# Shaping a nanobody against ribosomal protein eS17

The target is archaeal eS17, a protein of the small ribosomal subunit, and the sequence used here may cover just one domain of it.

Target sequence: MGNVKPAYIKRLALELLEKFPDEFSKDFEKNKVLVTKLSTISTKNIRNRVAGYITRIVEDRKKENEEES

Starting nanobody: ELQLVESGGGLVQAGGSLTVSCAASGRGFSSFPLGWSRQAPGKERELVAGISDRGRTYYADSVKGRFTISRDNAKNTLYLQMNSLKPEDTAMYYCAATVAGRVRDLRLDDFLYWGQGTQVTVSG

Backbone model:
Amino acid sequence: MGNVKPAYIKRLALELLEKFPDEFSKDFEKNKVLVTKLSTISTKNIRNRVAGYITRIVEDRKKENEEES
Amino acid sequence: ELQLVESGGGLVQAGGSLTVSCAASGRGFSSFPLGWSRQAPGKERELVAGISDRGRTYYADSVKGRFTISRDNAKNTLYLQMNSLKPEDTAMYYCAATVAGRVRDLRLDDFLYWGQGTQVTVSG
Repeated sequence: MGNVKPAYIKRLALELLEKFPDEFSKDFEKNKVLVTKLSTISTKNIRNRVAGYITRIVEDRKKENEEES
Repeated sequence: ELQLVESGGGLVQAGGSLTVSCAASGRGFSSFPLGWSRQAPGKERELVAGISDRGRTYYADSVKGRFTISRDNAKNTLYLQMNSLKPEDTAMYYCAATVAGRVRDLRLDDFLYWGQGTQVTVSG
């Protein structure tokens, strides 16, 4: 098991979010289960890191949508 | 799944104005945050402007006050209005789409889809 670059994790997360835009939430534990179901990623550590990044993006989108000027 | 095609580039005098457009085909245009980047010869590509799916905007300091990003979801089109153009604005301009959450925090590696670019040349 080699070093997995953060850019690779980011790309996988973005691709999953693009494919399944309405499935993910800000709940990391639920997102871990979803990454396992919706991807072919075989490594638990990679799946968890992908789920973590997805969770961050969903939280950021909610913050962006809640900010009013 | 989203294809992006830029148009509207050309030659313009310093101080002039130009609007470049980005036509999207595919599904879900209105759900994507979008951006414009540019690359001058011999330079690294830089993010110039971004717009969220809800219409919030971001501009690089180098273009703030001169450039306006906008989107028309009914026409699946992204625009960049460029005013008070300078020779240093000469570059290939690219539109791009992402699923990332904050336009003010966007970086080039956040974008999933890119267009081929349209050349803007400012003489003067």

The site is mostly helical and draws on two stretches of the target, K10 to P21 and I57 to S69. Charged side chains dominate, with a few hydrophobic ones such as L14, L17 and I57. Residues are numbered sequentially along each chain, without an antibody numbering scheme.

All structures and changes in binding here come from computation, not experiment. Each round edits the binding loops (CDRs) of the best design so far, called the incumbent. The starting nanobody has no reliably modelled position on the target, so its contacts are unknown.

## Across the binding loops

Round 1 makes R102K and V103H in CDR3, keeping a positive charge and replacing a small hydrophobic side chain with a polar ring. Computed binding goes down. The variant cannot be placed reliably either, so no contact explains the loss.

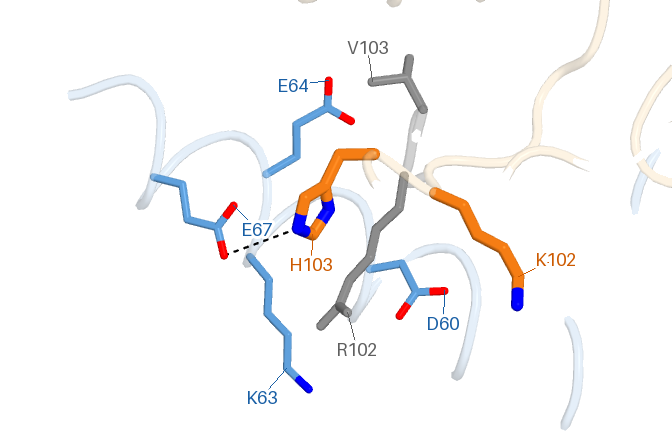
R102K and V103H near target D60, K63, E64 and E67, with old side chains gray, new ones orange and target residues blue. The close-ups each come from a single predicted structure, whose polar contacts are dashed; some don't hold up in repeat predictions, and the text doesn't count them.

Round 2 trades a CDR3 acid for a hydrophobic side chain, D109L. The result is a poorer predicted binder, again with no dependable structure to interpret.

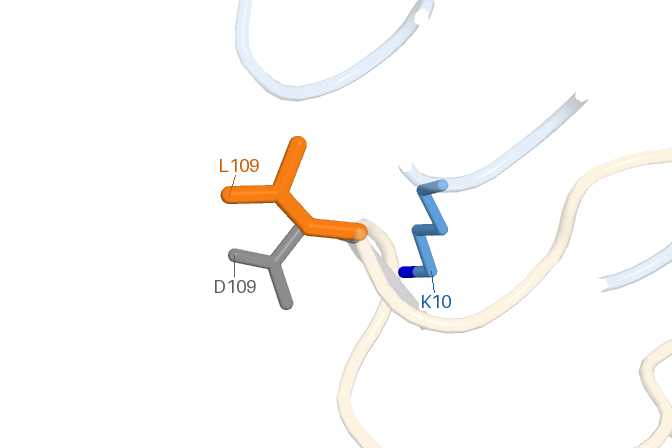
D109L near target K10, with the old binder laid onto the new pose.

In round 3, S31I and F32Y add bulk and a ring hydroxyl to CDR1. Computed binding is about the same, and the placement remains uncertain.

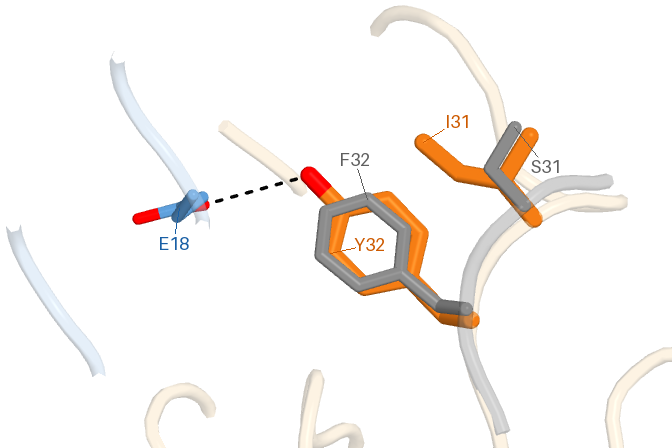
S31I and F32Y with target E18.

Round 4 adds positive charges through F32R in CDR1 and S52K in CDR2. Predicted binding hardly moves. Although the site is rich in acids, these charges do not settle the nanobody on it.

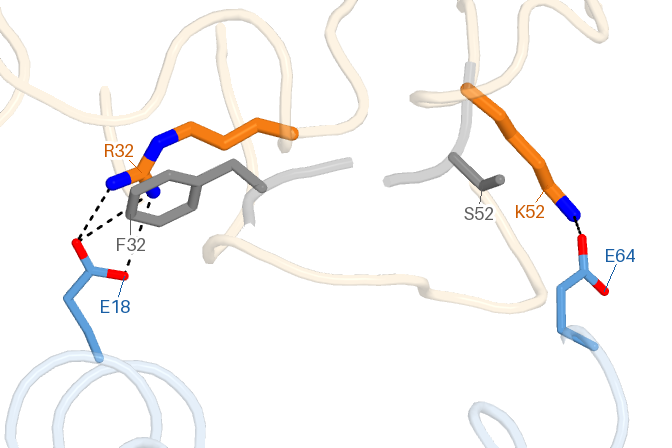
F32R and S52K with target E18 and E64.

Round 5 removes a CDR3 side chain altogether with D109G. This is expected to be a weaker binder. Contacts remain unknown, but losses with both leucine and glycine suggest that the aspartate itself is useful.

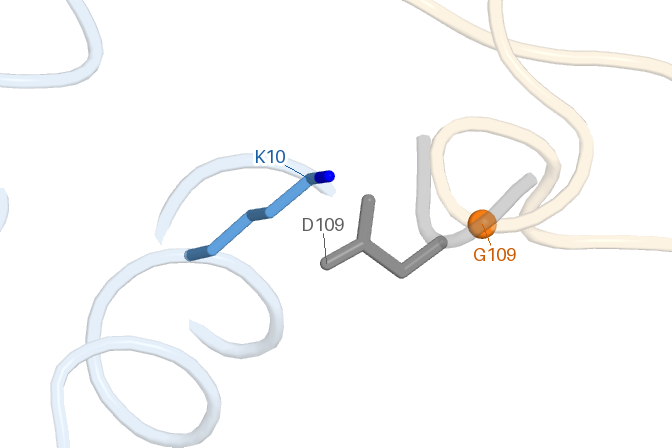
D109G with target K10.

Round 6, still working from the starting design, combines G28N and S31I in CDR1 with V99M and V103I in CDR3. Computed binding goes up sharply, and this design becomes the incumbent.

A defined interface now appears. Binder I31 rests against target P21, binder M99 lies against target L17 and E18, and both make backbone hydrogen bonds to target R61. Binder I103 grazes target E64, while N28 has no steady partner. Hydrophobic contact at 31 and 99 plausibly anchors the loops, though no edit is isolated and S31I brought no gain alongside F32Y.

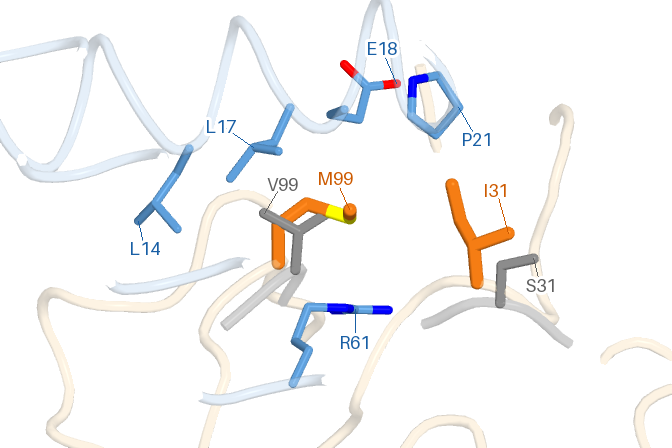
V99M and S31I with target L14, L17, E18, P21 and R61.

## The surface around target L17 and R61

Round 7 pairs S52N with M99E. The serine only skims target E64, whereas the methionine covers target L17 and E18. The variant is a far poorer predicted binder and loses its defined placement. A likely cause is putting a carboxylate against a leucine and another acid, although S52N may contribute.

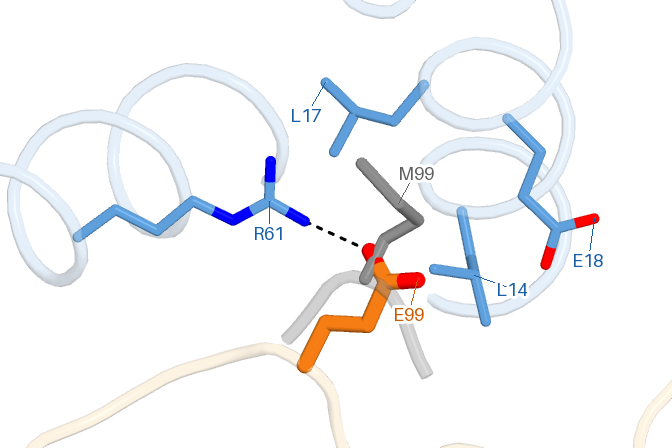
M99E with target L14, L17, E18 and R61.

Round 8 makes R102N in CDR3, where the arginine lies against target D60 and forms a salt bridge with it, but also sits near target K63. The design is expected to be a stronger binder and takes over as incumbent. N102 only brushes target D60 and E64. Relief from repulsion by K63 may outweigh the lost bridge, a reminder to read all of a charge's neighbours.

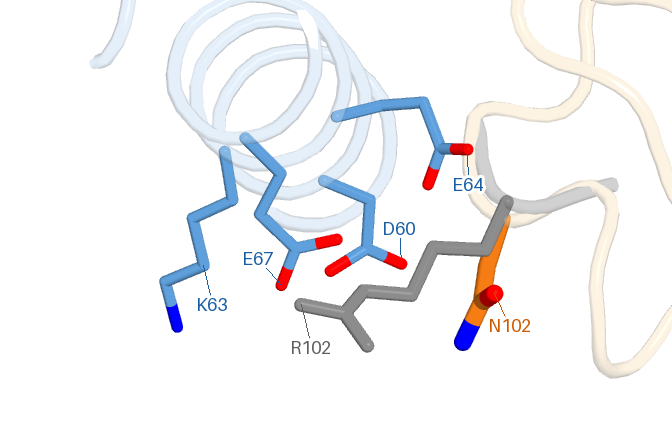
R102N with target D60, K63, E64 and E67.

Round 9 brings I31T and P33N to CDR1, where the old residues rest on target P21 and R61, respectively. Computed binding is essentially level, so the incumbent stays. T31 preserves the isoleucine's contacts, and N33 lightly meets target R61 and E64. Binder S52 and D53 gain hydrogen bonds to target N65, and I103 gains a backbone hydrogen bond to target E64, but binder R56 loses its salt bridge to E64. These changes may cancel.

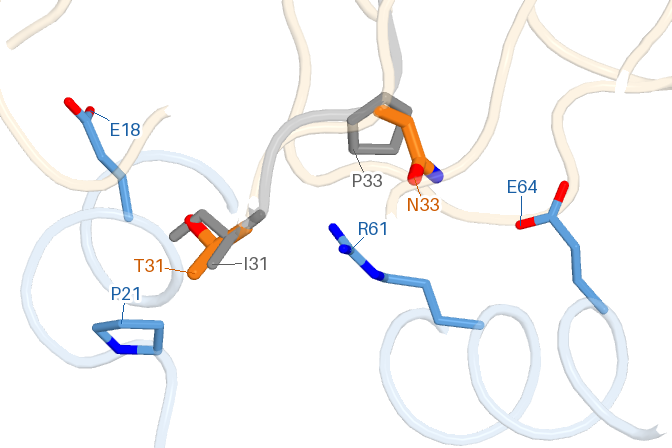
I31T and P33N with target E18, P21, R61 and E64.

## The target's C-terminal helix and tail

Round 10 combines N28V in CDR1 with D53I, R54E and R56Y in CDR2. N28 has no lasting contact, D53 forms a salt bridge with target R61, and R54 leans on target N65. Binder R56 lies along target E64 and E68, bridges to E64 and E67, and hydrogen-bonds to the E67 backbone. Computed binding falls steeply, and the complex can no longer be modelled with confidence. Removing complementary charges while adding an acid near an acidic tail is a plausible cause.

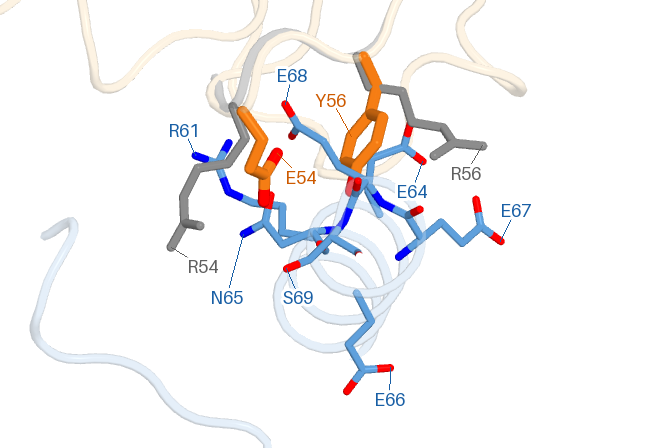
R56Y and R54E with target R61 and E64 to S69, the variant laid onto the earlier design's pose.

Round 11 couples R56Y with G55K, replacing that same arginine and a glycine with no regular partner. This is a much poorer predicted binder. Y56 still lies against target E64 and E68 but lacks the salt bridges and hydrogen bond, and K55 finds no stable contact. Binder R54 gains a hydrogen bond to target N65, while I31 loses its bond to target R61. A nearby lysine apparently cannot stand in for the arginine, though losing glycine's flexibility could also hurt.

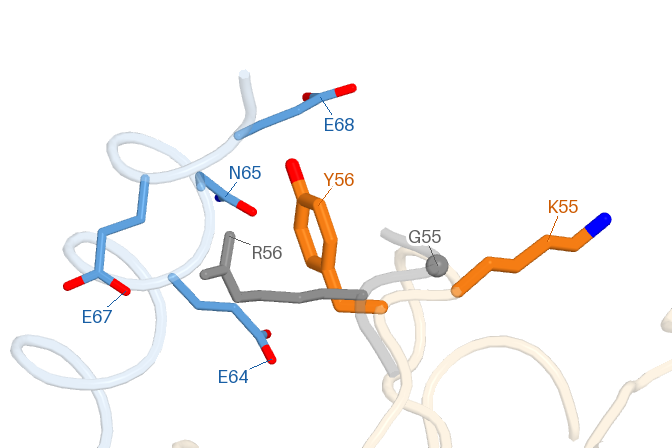
R56Y and G55K with target E64, N65, E67 and E68.

Round 12 makes G101R at a CDR3 glycine in glancing contact with target I57, D60, R61 and E64. The variant is expected to be a far weaker binder and has no reliable placement. There is probably too little room for arginine so close to the helix.

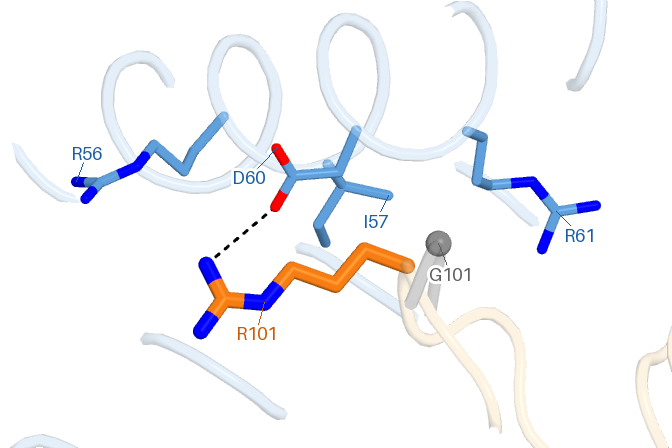
G101R with the target's R56, I57, D60 and R61.

In round 13, D53S replaces the CDR2 acid paired with target R61. Computed binding goes down. Serine only just reaches R61, which points to the lost salt bridge as the cost.

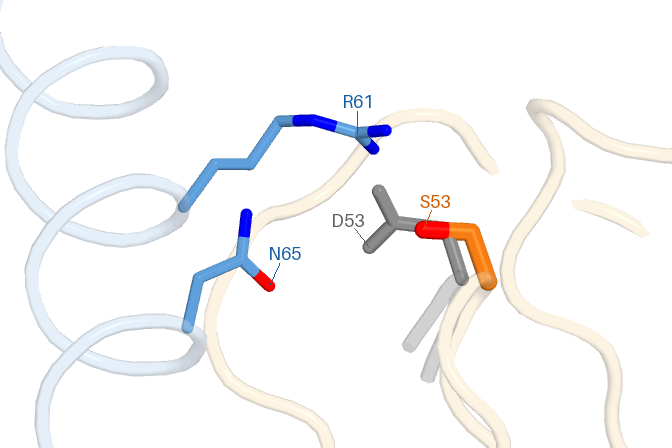
D53S with target R61 and N65.

Round 14 changes the same bridging aspartate with D53A. The design is a poorer predicted binder. Alanine makes no sustained contact, and target R61 also loses its hydrogen bond with binder I31 and its contact with P33, although binder R54 gains a hydrogen bond to target N65. Both substitutions suggest that charge matters here.

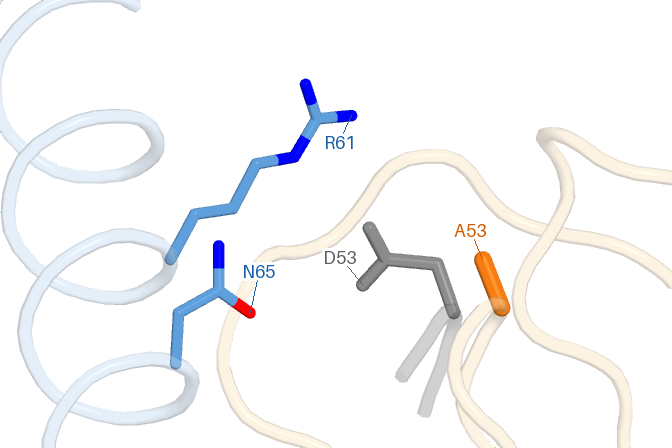
D53A with target R61 and N65.

Round 15 applies R54Q to the arginine leaning on target N65. Predicted binding holds about steady, and the edit is not kept. Glutamine makes the same contact, and binder R56 adds a hydrogen bond to the backbone of target E64. Position 54 seems not to need its charge.

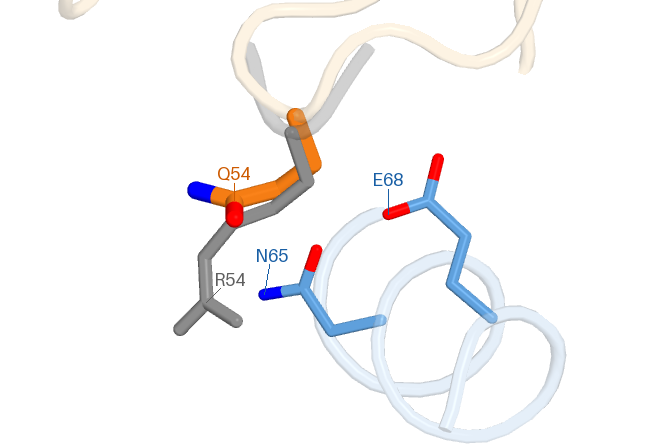
R54Q with target N65 and E68.

## Between target E18 and E64

Round 16 introduces P33Y and N102I. The proline rests on target R61, and the asparagine brushes target D60 and E64. Computed binding drops a long way.

Y33 contacts target R61 and E64, hydrogen-bonding to the latter, and I102 meets target D60 and K63, but the nanobody shifts. Binder E1 trades its backbone hydrogen bond to target E18 for a salt bridge with target R11, and binder R27 pairs with E18. Meanwhile I31 leaves target P21 and M99 leaves E18. The new side chains may win local contacts at the expense of more valuable ones.

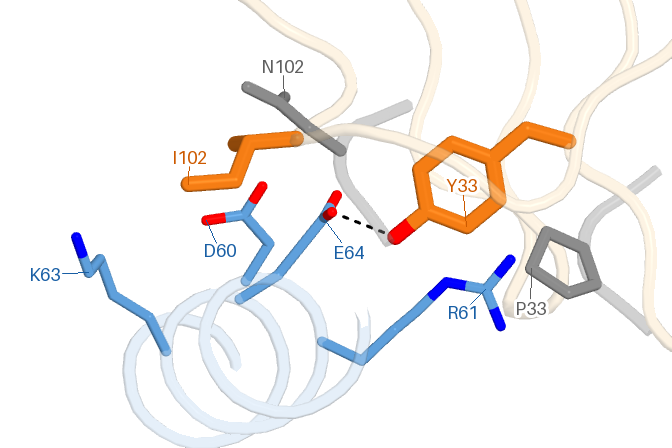
P33Y and N102I with target D60, R61, K63 and E64.

Round 17 makes F32Y and P33N, at CDR1 residues lying against target E18 and R61, respectively. The result is a better predicted binder and the new incumbent.

Y32 keeps the contact with E18 and adds a hydrogen bond to it, while N33 skims target R61 and E64. Binder S52 and D53 gain hydrogen bonds to target N65, and N102 gains a backbone hydrogen bond to E64. Binder E1 loses its bond to E18, and binder R56 its bridge to E64. Tyrosine's hydroxyl suits a glutamate, but each edit has appeared in a pair that brought no gain, so neither earns sole credit.

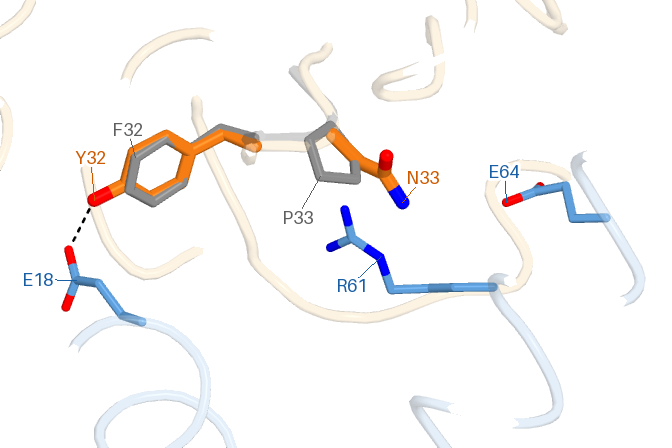
F32Y and P33N with target E18, R61 and E64.

Round 18 joins D53S in CDR2 to A100D in CDR3. The old aspartate bonds with target R61 and N65, and the alanine sits lightly against target L14, I57 and R61. The design is expected to be a much weaker binder, and its placement becomes uncertain. D53S alone cost less on an earlier incumbent, so an acid beside these hydrophobic residues probably adds to the damage.

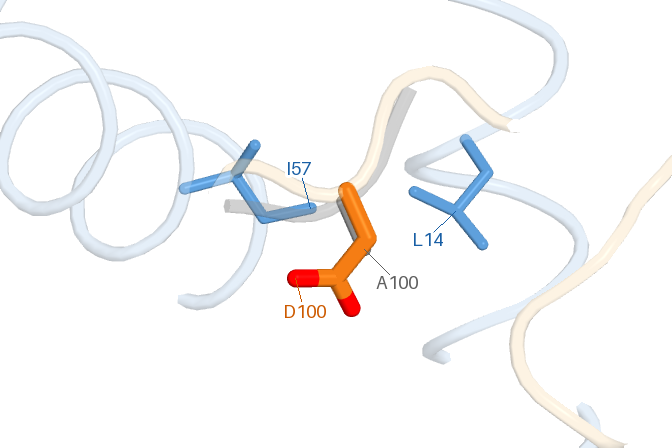
A100D with target L14 and I57.

## The whole interface

The best design is the round 17 incumbent, carrying G28N, S31I, F32Y, P33N, V99M, R102N and V103I. It is a far better predicted binder than the start, with a confidently modelled interface.

Final nanobody: ELQLVESGGGLVQAGGSLTVSCAASGRNFSIYNLGWSRQAPGKERELVAGISDRGRTYYADSVKGRFTISRDNAKNTLYLQMNSLKPEDTAMYYCAATMAGNIRDLRLDDFLYWGQGTQVTVSG

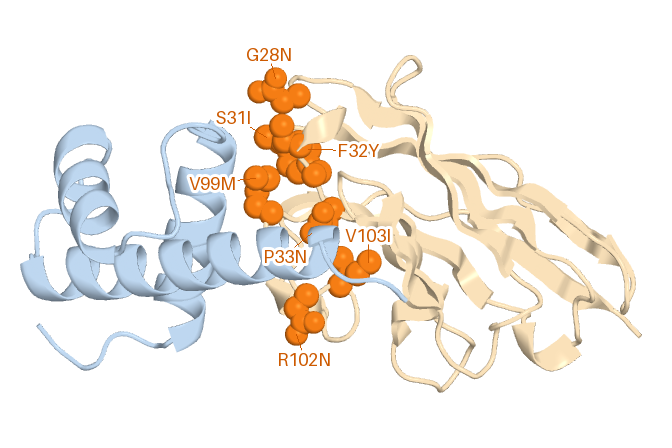
The final complex, with the target pale blue, the binder pale orange and side chains that differ from the start as orange spheres.

The predictions favor hydrophobic contacts surrounded by well-matched polar groups. Binder M99 covers target L17 and E18, binder L112 meets target R11, L14 and E18, and binder I31 rests on target P21, where threonine may also serve. Binder tyrosines 32 and 113 hydrogen-bond to E18.

Acids are favored at binder 53, facing target R61, and at 109, which joins D110 in salt bridges to target K10. Arginine appears worth keeping at binder 56, where it ends up against target N65 and E68. Small, neutral asparagine suits 102, and both it and I103 make backbone hydrogen bonds to target E64.

The predictions argue against removing the acids at 53 or 109 and against arginine at 101. Less directly, the combined edits warn against acids at 99 or 100, tyrosine at 56, and pairing tyrosine at 33 with isoleucine at 102.